Client: The target is an N-acetyltransferase from Lactobacillales.

Its sequence: MRHVLAKDATLLYKWSQNPIYAERANFTSYKDLNAAKRGAELLERRKYSFIICLNNDKAVGLIELYSRGVSQSLQNTKEIGFLLDQEYWHQGLMTEACKALIDYAFTNLNQTEIWAGVKPDNVASRNLIERLGFKYKYQVAYPCLLNQEPLVENYYLLVNQ

The starting minibinder: LSREDVKFTTVPLSPTELVVIAEYGGRRLIATFTFEPGEDRDIIRRGVDAPESRLFQLLLALQ

In silico complex, binder last:
Amino acid sequence: MRHVLAKDATLLYKWSQNPIYAERANFTSYKDLNAAKRGAELLERRKYSFIICLNNDKAVGLIELYSRGVSQSLQNTKEIGFLLDQEYWHQGLMTEACKALIDYAFTNLNQTEIWAGVKPDNVASRNLIERLGFKYKYQVAYPCLLNQEPLVENYYLLVNQ
Amino acid sequence: LSREDVKFTTVPLSPTELVVIAEYGGRRLIATFTFEPGEDRDIIRRGVDAPESRLFQLLLALQ
Repeated sequence: MRHVLAKDATLLYKWSQNPIYAERANFTSYKDLNAAKRGAELLERRKYSFIICLNNDKAVGLIELYSRGVSQSLQNTKEIGFLLDQEYWHQGLMTEACKALIDYAFTNLNQTEIWAGVKPDNVASRNLIERLGFKYKYQVAYPCLLNQEPLVENYYLLVNQ
Repeated sequence: LSREDVKFTTVPLSPTELVVIAEYGGRRLIATFTFEPGEDRDIIRRGVDAPESRLFQLLLALQ
């Protein structure tokens, strides 16, 4: 894994144009390449946003840890989010990237918990986080604007042993 | 609109359900939580910032 760089803008733009990533990973939809360049610059400044690379340095995915809020009770808790290019699905790449980032969070950042939010129809992500030891805790339904269906997510917890 | 202008309330509805309510200017948005039987609903109190932040962003979109 490596930090996001401004040069990743073209790849981020490509991913943003496929609605499956917006649906499964809540990935931002960039309207044009200039928006993606600004997005890459913002991600480059984030502490725990990483590009997943193959051995030949090809960038194939994005993985992040982020805070769940500013409250004092949340300082030892992170949320994990991830996206993998469809061409590289089903090869164990995201599982290994998640293991590495989780170990980093528990060992180097002294975090006590990691949460993952997964939409109910995202079977691949559910199976991945269950293999990593995440346990289902609750479902949340947020109101959706414009009289659309509510946004529903299932939340899973992994506790540092 | 600032976060401080919004009233947030958490209401337990049953052993497995609670809601987080955001109110501002006569508008009310509600996030509904459904827990596995036997889970402690108070687990959400450790993470209320996330639901409050999501509801706040929705209120901003309505302005």

Consultant: All the structures and outcomes here are model predictions, untested by experiment.

Client: How does the binder fare with A31K, F33V and R45L?

Consultant: It ranks far worse, so the starting design remains the baseline. In the binder's third strand, A31 originally rests against target Y142, and F33 against target Y138 and V140; helical R45 has no steady partner. The candidate cannot be placed reliably, perhaps because added charge and lost bulk spoil a hydrophobic fit.

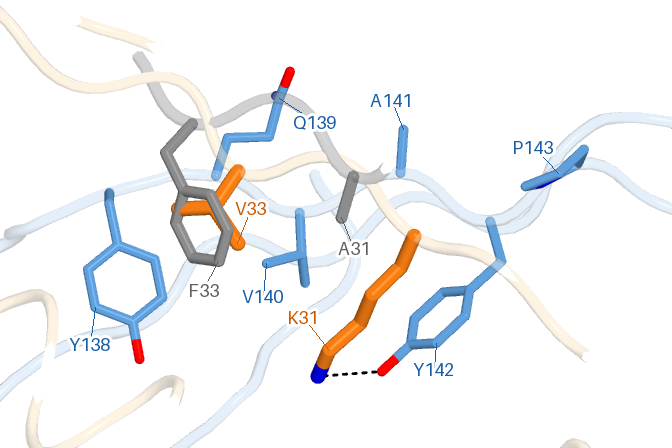
A31K and F33V near target Y138, V140 and Y142, with old side chains gray, new ones orange and target residues blue. In every panel, a dashed line is a polar contact in that particular model; the description keeps to bonds found in a majority of the models.

Client: What about F33L, P51T and L58M?

Consultant: This candidate ranks far better and becomes the baseline. L33 keeps target V140 but leaves Y138. In the helix, T51 loosens contact with target Y142, while M58 trades target L145 for Y142 and keeps P143. Removing proline may relax the helix, but no substitution is isolated.

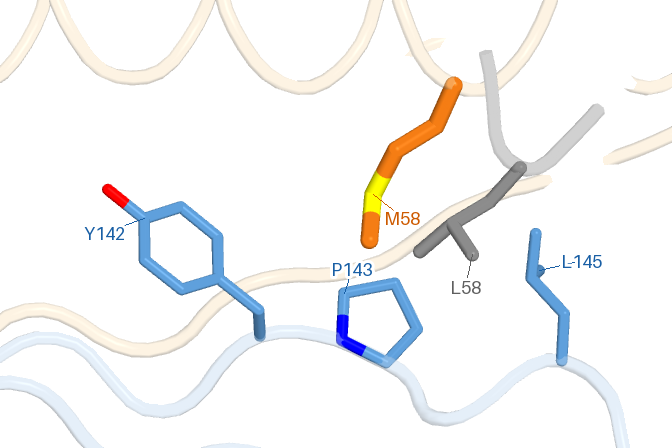
L58M beside target Y142, P143 and L145.

Client: And R46Y, D49L, A50E and R54F, all in the helix?

Consultant: They rank far worse. Y46 loses arginine's salt bridge to target E113, L49 loses the hydrogen bond to target S73, and E50 only grazes target R68, where alanine nestles. F54 retains target Y142. The lost polar pairings plausibly contribute.

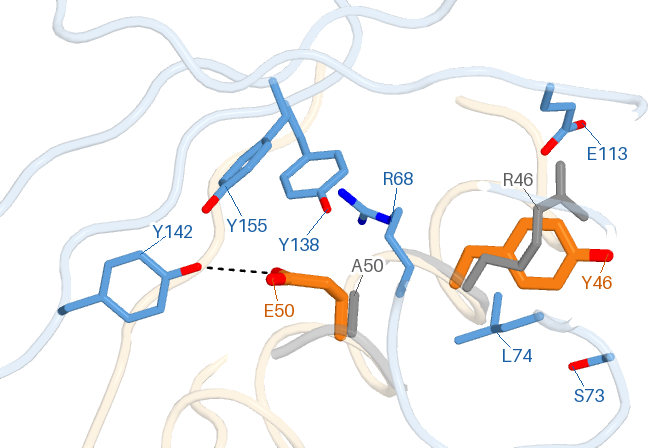
R46Y and A50E near target R68, L74 and E113.

Client: What happens with R3L, F35I, A50I and L62S?

Consultant: That candidate also ranks far worse. Loop position 3 stays marginal, I35 retreats from target Y138, and I50 exchanges target R68 for Y155. Small, polar S62 gives up leucine's contact with target L145. Reduced hydrophobic coverage may be the cost.

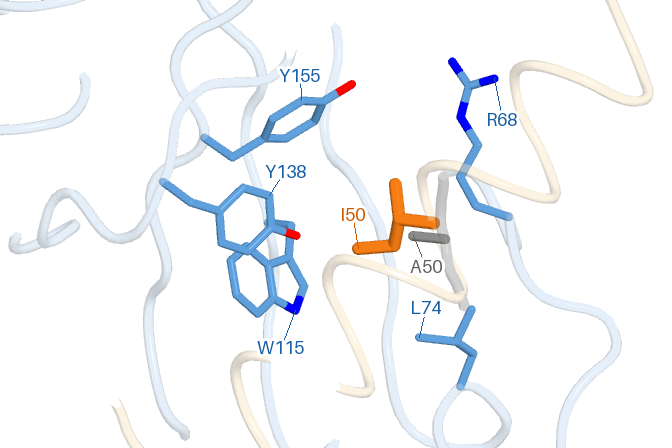
A50I among target R68, L74 and Y155.

Client: How about T34V, E36D, I44V and D49E?

Consultant: The ranking is about level, and the baseline stays. V34 keeps the backbone hydrogen bond to target Q139, which needs no threonine hydroxyl. E49 still hydrogen-bonds to target S73, the shorter D36 leaves target Y136, and position 44 has no steady partner either way.

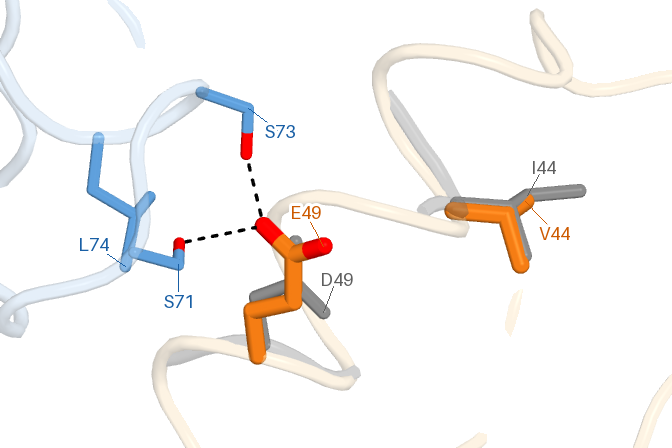
D49E and I44V, with target S71, S73 and L74.

Client: What do A31V, T34Q and E39Y do?

Consultant: They rank worse. V31 spreads from target Y142 across V140 to P143, while binder L55 loses target P143, suggesting crowding. Q34 preserves the backbone bond, and loop residue Y39 loses a faint contact with target K137.

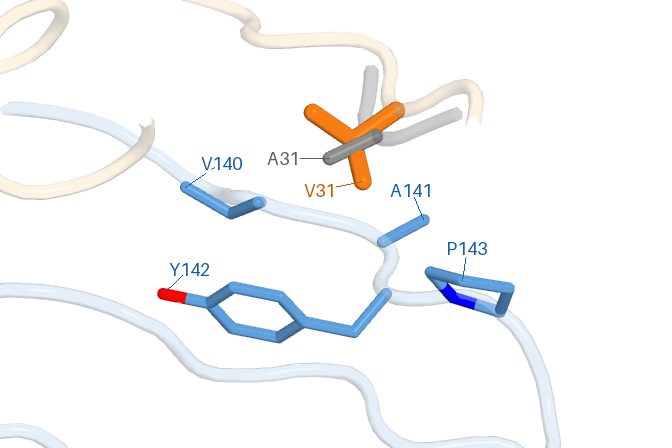
A31V against target V140 through P143.

Client: And A31K, E36F, E39V and R46K?

Consultant: Worse than the baseline. K46 keeps the salt bridge to target E113, F36 gains a backbone bond to target K137, and position 39 remains peripheral. But as K31 reaches target V140, binder L29, R54 and L55 lose their contacts at target Y142 and P143, again suggesting crowding.

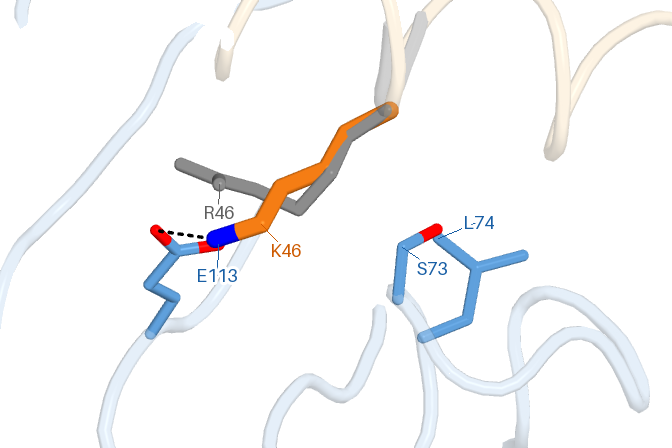
R46K beside target S73, L74 and E113.

Client: Where do T32R, T34E and R46I land?

Consultant: They rank far worse, with no dependable docking. In the baseline, T32 and T34 pair through their backbones with target A141 and Q139, and R46 pairs with target E113. Isoleucine cannot form that salt bridge, and losing strand-favoring threonines may compound the damage.

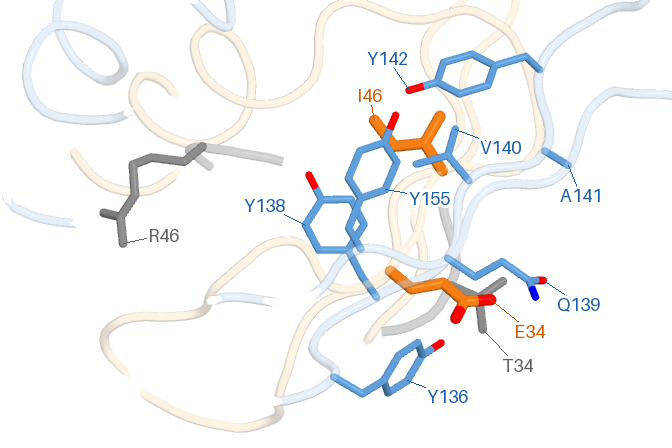
R46I and T34E laid onto the earlier design's pose, with target Y138, Q139 and A141.

Client: What about L33R, I43V, R46K and G47K?

Consultant: This ranks far worse, and its placement is too uncertain to read contacts. Baseline L33 sits on target V140, and G47 skims target Y138, so long, charged replacements may fit poorly. The substitutions at 43 and 46, facing target K137 and E113, are chemically milder.

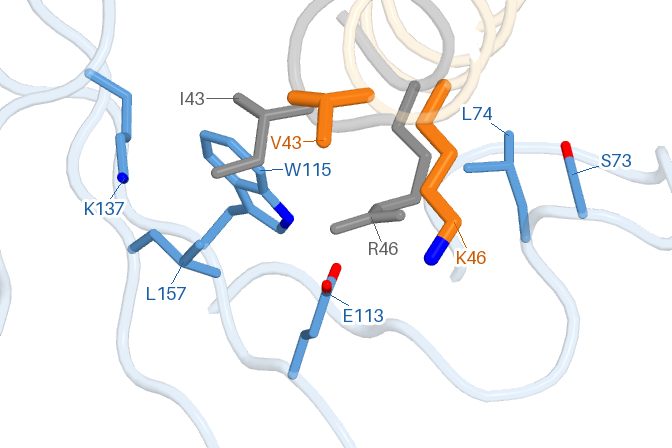
R46K and I43V near target E113, W115 and K137.

Client: And A31R, T32L, R46H and S53K?

Consultant: The candidate ranks far worse. H46 hydrogen-bonds to target S73 but loses the E113 salt bridge. R31 adds target V140, while binder L29 and R54 lose target P143 and Y142. L32 keeps its backbone bond, and K53 gains one to the backbone of target S67, evidently without compensating.

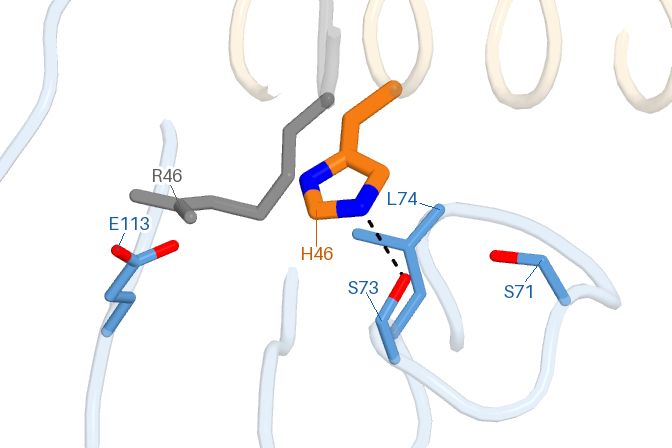
R46H beside target S73, L74 and E113.

Client: How do A31M, S53D and M58I compare?

Consultant: Far worse. M31 adds target V140 and D53 settles against target G69, but I58 loses target Y142 and P143. Binder L29, L55 and L62 also disengage from target P143 and L145, so this hydrophobic cluster seems to open up.

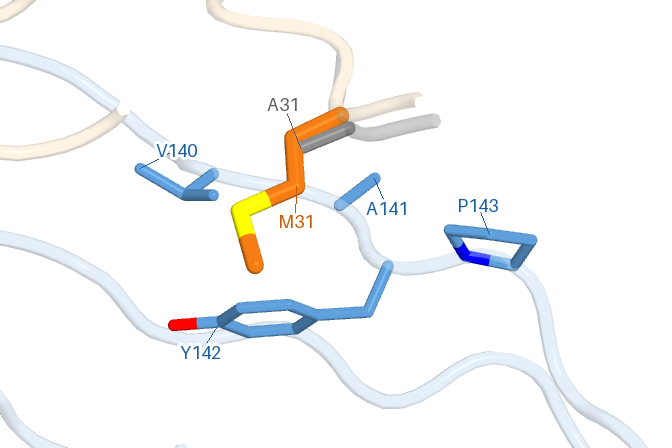
A31M against target V140 through P143.

Client: What of R3I, T32V and M58L?

Consultant: The ranking is essentially unchanged, so the baseline holds. I3 leans on target V70, which arginine only brushes, and V32 keeps the backbone bond. L58 returns to target P143 and L145. Leucine appears acceptable here, hinting that the earlier gain owes more to F33L or P51T.

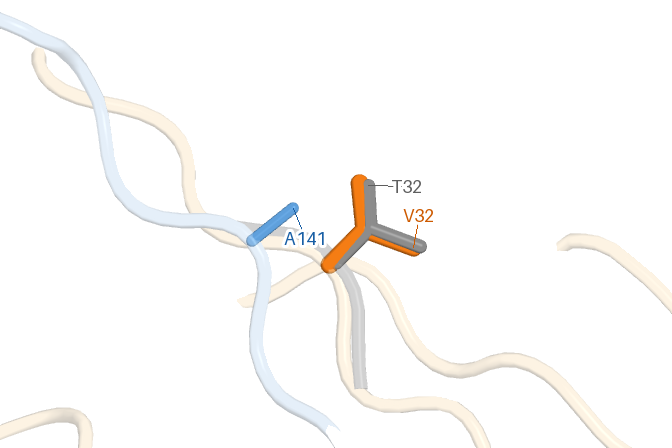
T32V opposite target A141.

Client: And E39K, I43Y and R46P?

Consultant: They rank worse. Y43 extends from target K137 to W115 and L157, but K39 drifts from target K137, a like charge. P46 loses target E113 and L74 and may distort the helix, plausibly outweighing the added packing.

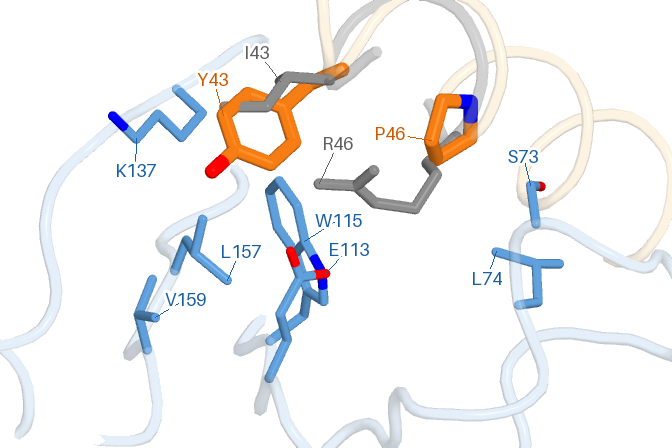
I43Y and R46P near target E113, W115, K137 and L157.

Client: What comes of L29A, T32S, E39D and I43V?

Consultant: This candidate ranks worse. S32 keeps the backbone bond, D39 forms a salt bridge with target K137, and V43 adds target W115. However, the shortened A29 loses target P143, as do binder L55 and M58, which may matter more.

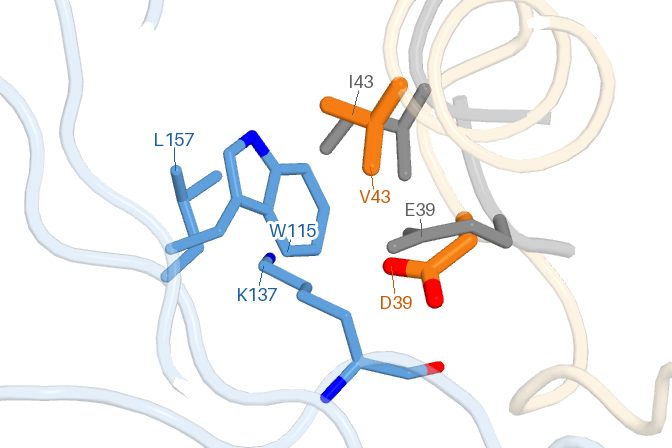
I43V and E39D beside target W115 and K137.

Client: How about R3Y, G38D, D49Q and S53Y?

Consultant: It ranks better and becomes the baseline. Y53 lies along target loop residues R68, G69 and V70, which serine hardly reaches, and Y3 also settles on target V70. Q49 preserves the hydrogen bond to target S73, and position 38 stays unengaged. Broad aromatic rings covering that loop may explain the gain, though binder L33 and I44 also pick up target Y138.

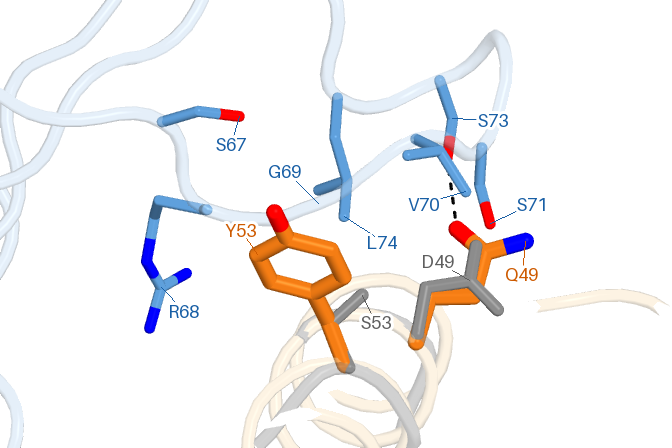
D49Q and S53Y along target R68, G69, V70 and S73.

Client: And L33F, F35V, Q49M and Y53I?

Consultant: These rank worse than the new baseline. F33 keeps leucine's partners and V35 moves onto target Y138. But M49 loses the bond to target S73, I53 retains only target G69, and binder Y3 leaves target V70. Thinner loop coverage is a likely cause.

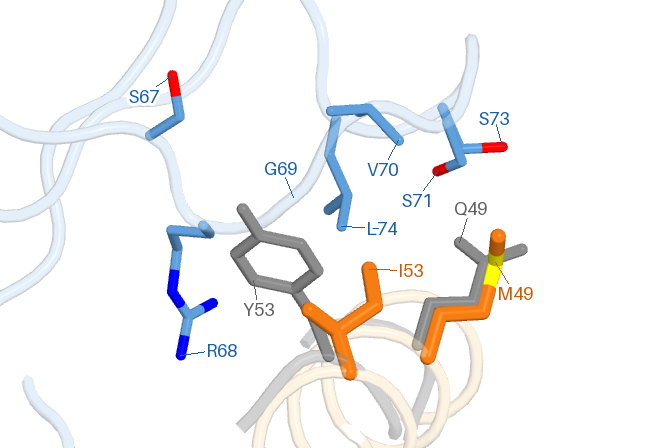
Y53I and Q49M along target G69, V70, S71 and S73.

Client: What about I43E, Q49L and Y53L?

Consultant: The candidate ranks worse. E43 gains a salt bridge to target K137 but sits near target E113, which may repel it. L49 cannot hydrogen-bond to target S73 through its side chain, and L53 loses target V70.

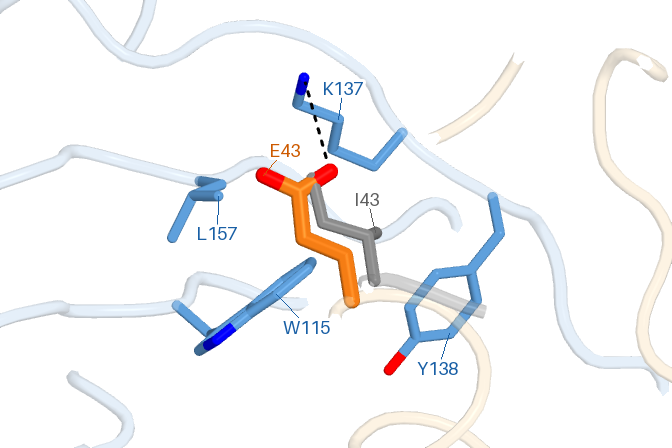
I43E among target W115, K137 and L157.

Client: Which design is best overall?

Consultant: The one carrying F33L, P51T and L58M plus R3Y, G38D, D49Q and S53Y. It ranks far better than the start, with a confidently predicted interface.

Its sequence: LSYEDVKFTTVPLSPTELVVIAEYGGRRLIATLTFEPDEDRDIIRRGVQATEYRLFQMLLALQ

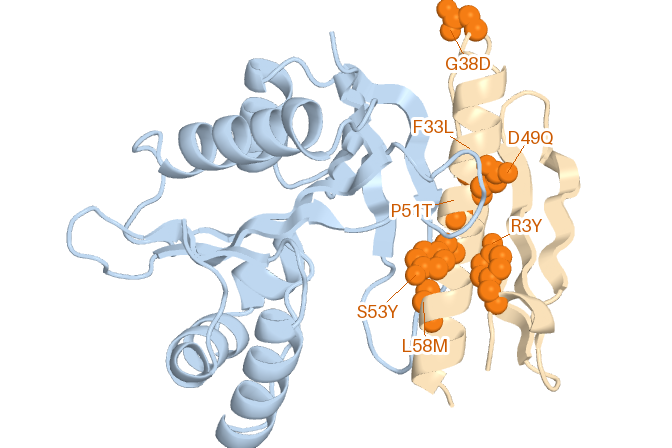
The final complex, target pale blue and binder pale orange, with side chains that differ from the start as orange spheres.

Client: What does this target want from a binder?

Consultant: The substitutions come in groups, so individual preferences are inferences. The predictions favor a strand whose positions 32 and 34 pair with the backbone of target A141 and Q139; threonine or valine appears to serve. Around target V140 to L145, they favor a small A31, leucines at 29, 33 and 55, and methionine or leucine at 58.

Along the helix, they favor I43 against target W115 and K137, R46 paired with target E113, and a hydrogen-bonding glutamine, aspartate or glutamate at 49 for target S73. A small A50 and tyrosines at 3 and 53 suit the target's R68 to V70 loop.

They disfavor candidates that enlarge 31 or 50, put charge at 33, replace R46, make 49 hydrophobic or uncover target P143. Extra contacts at one position often fail to help when its neighbors lose theirs.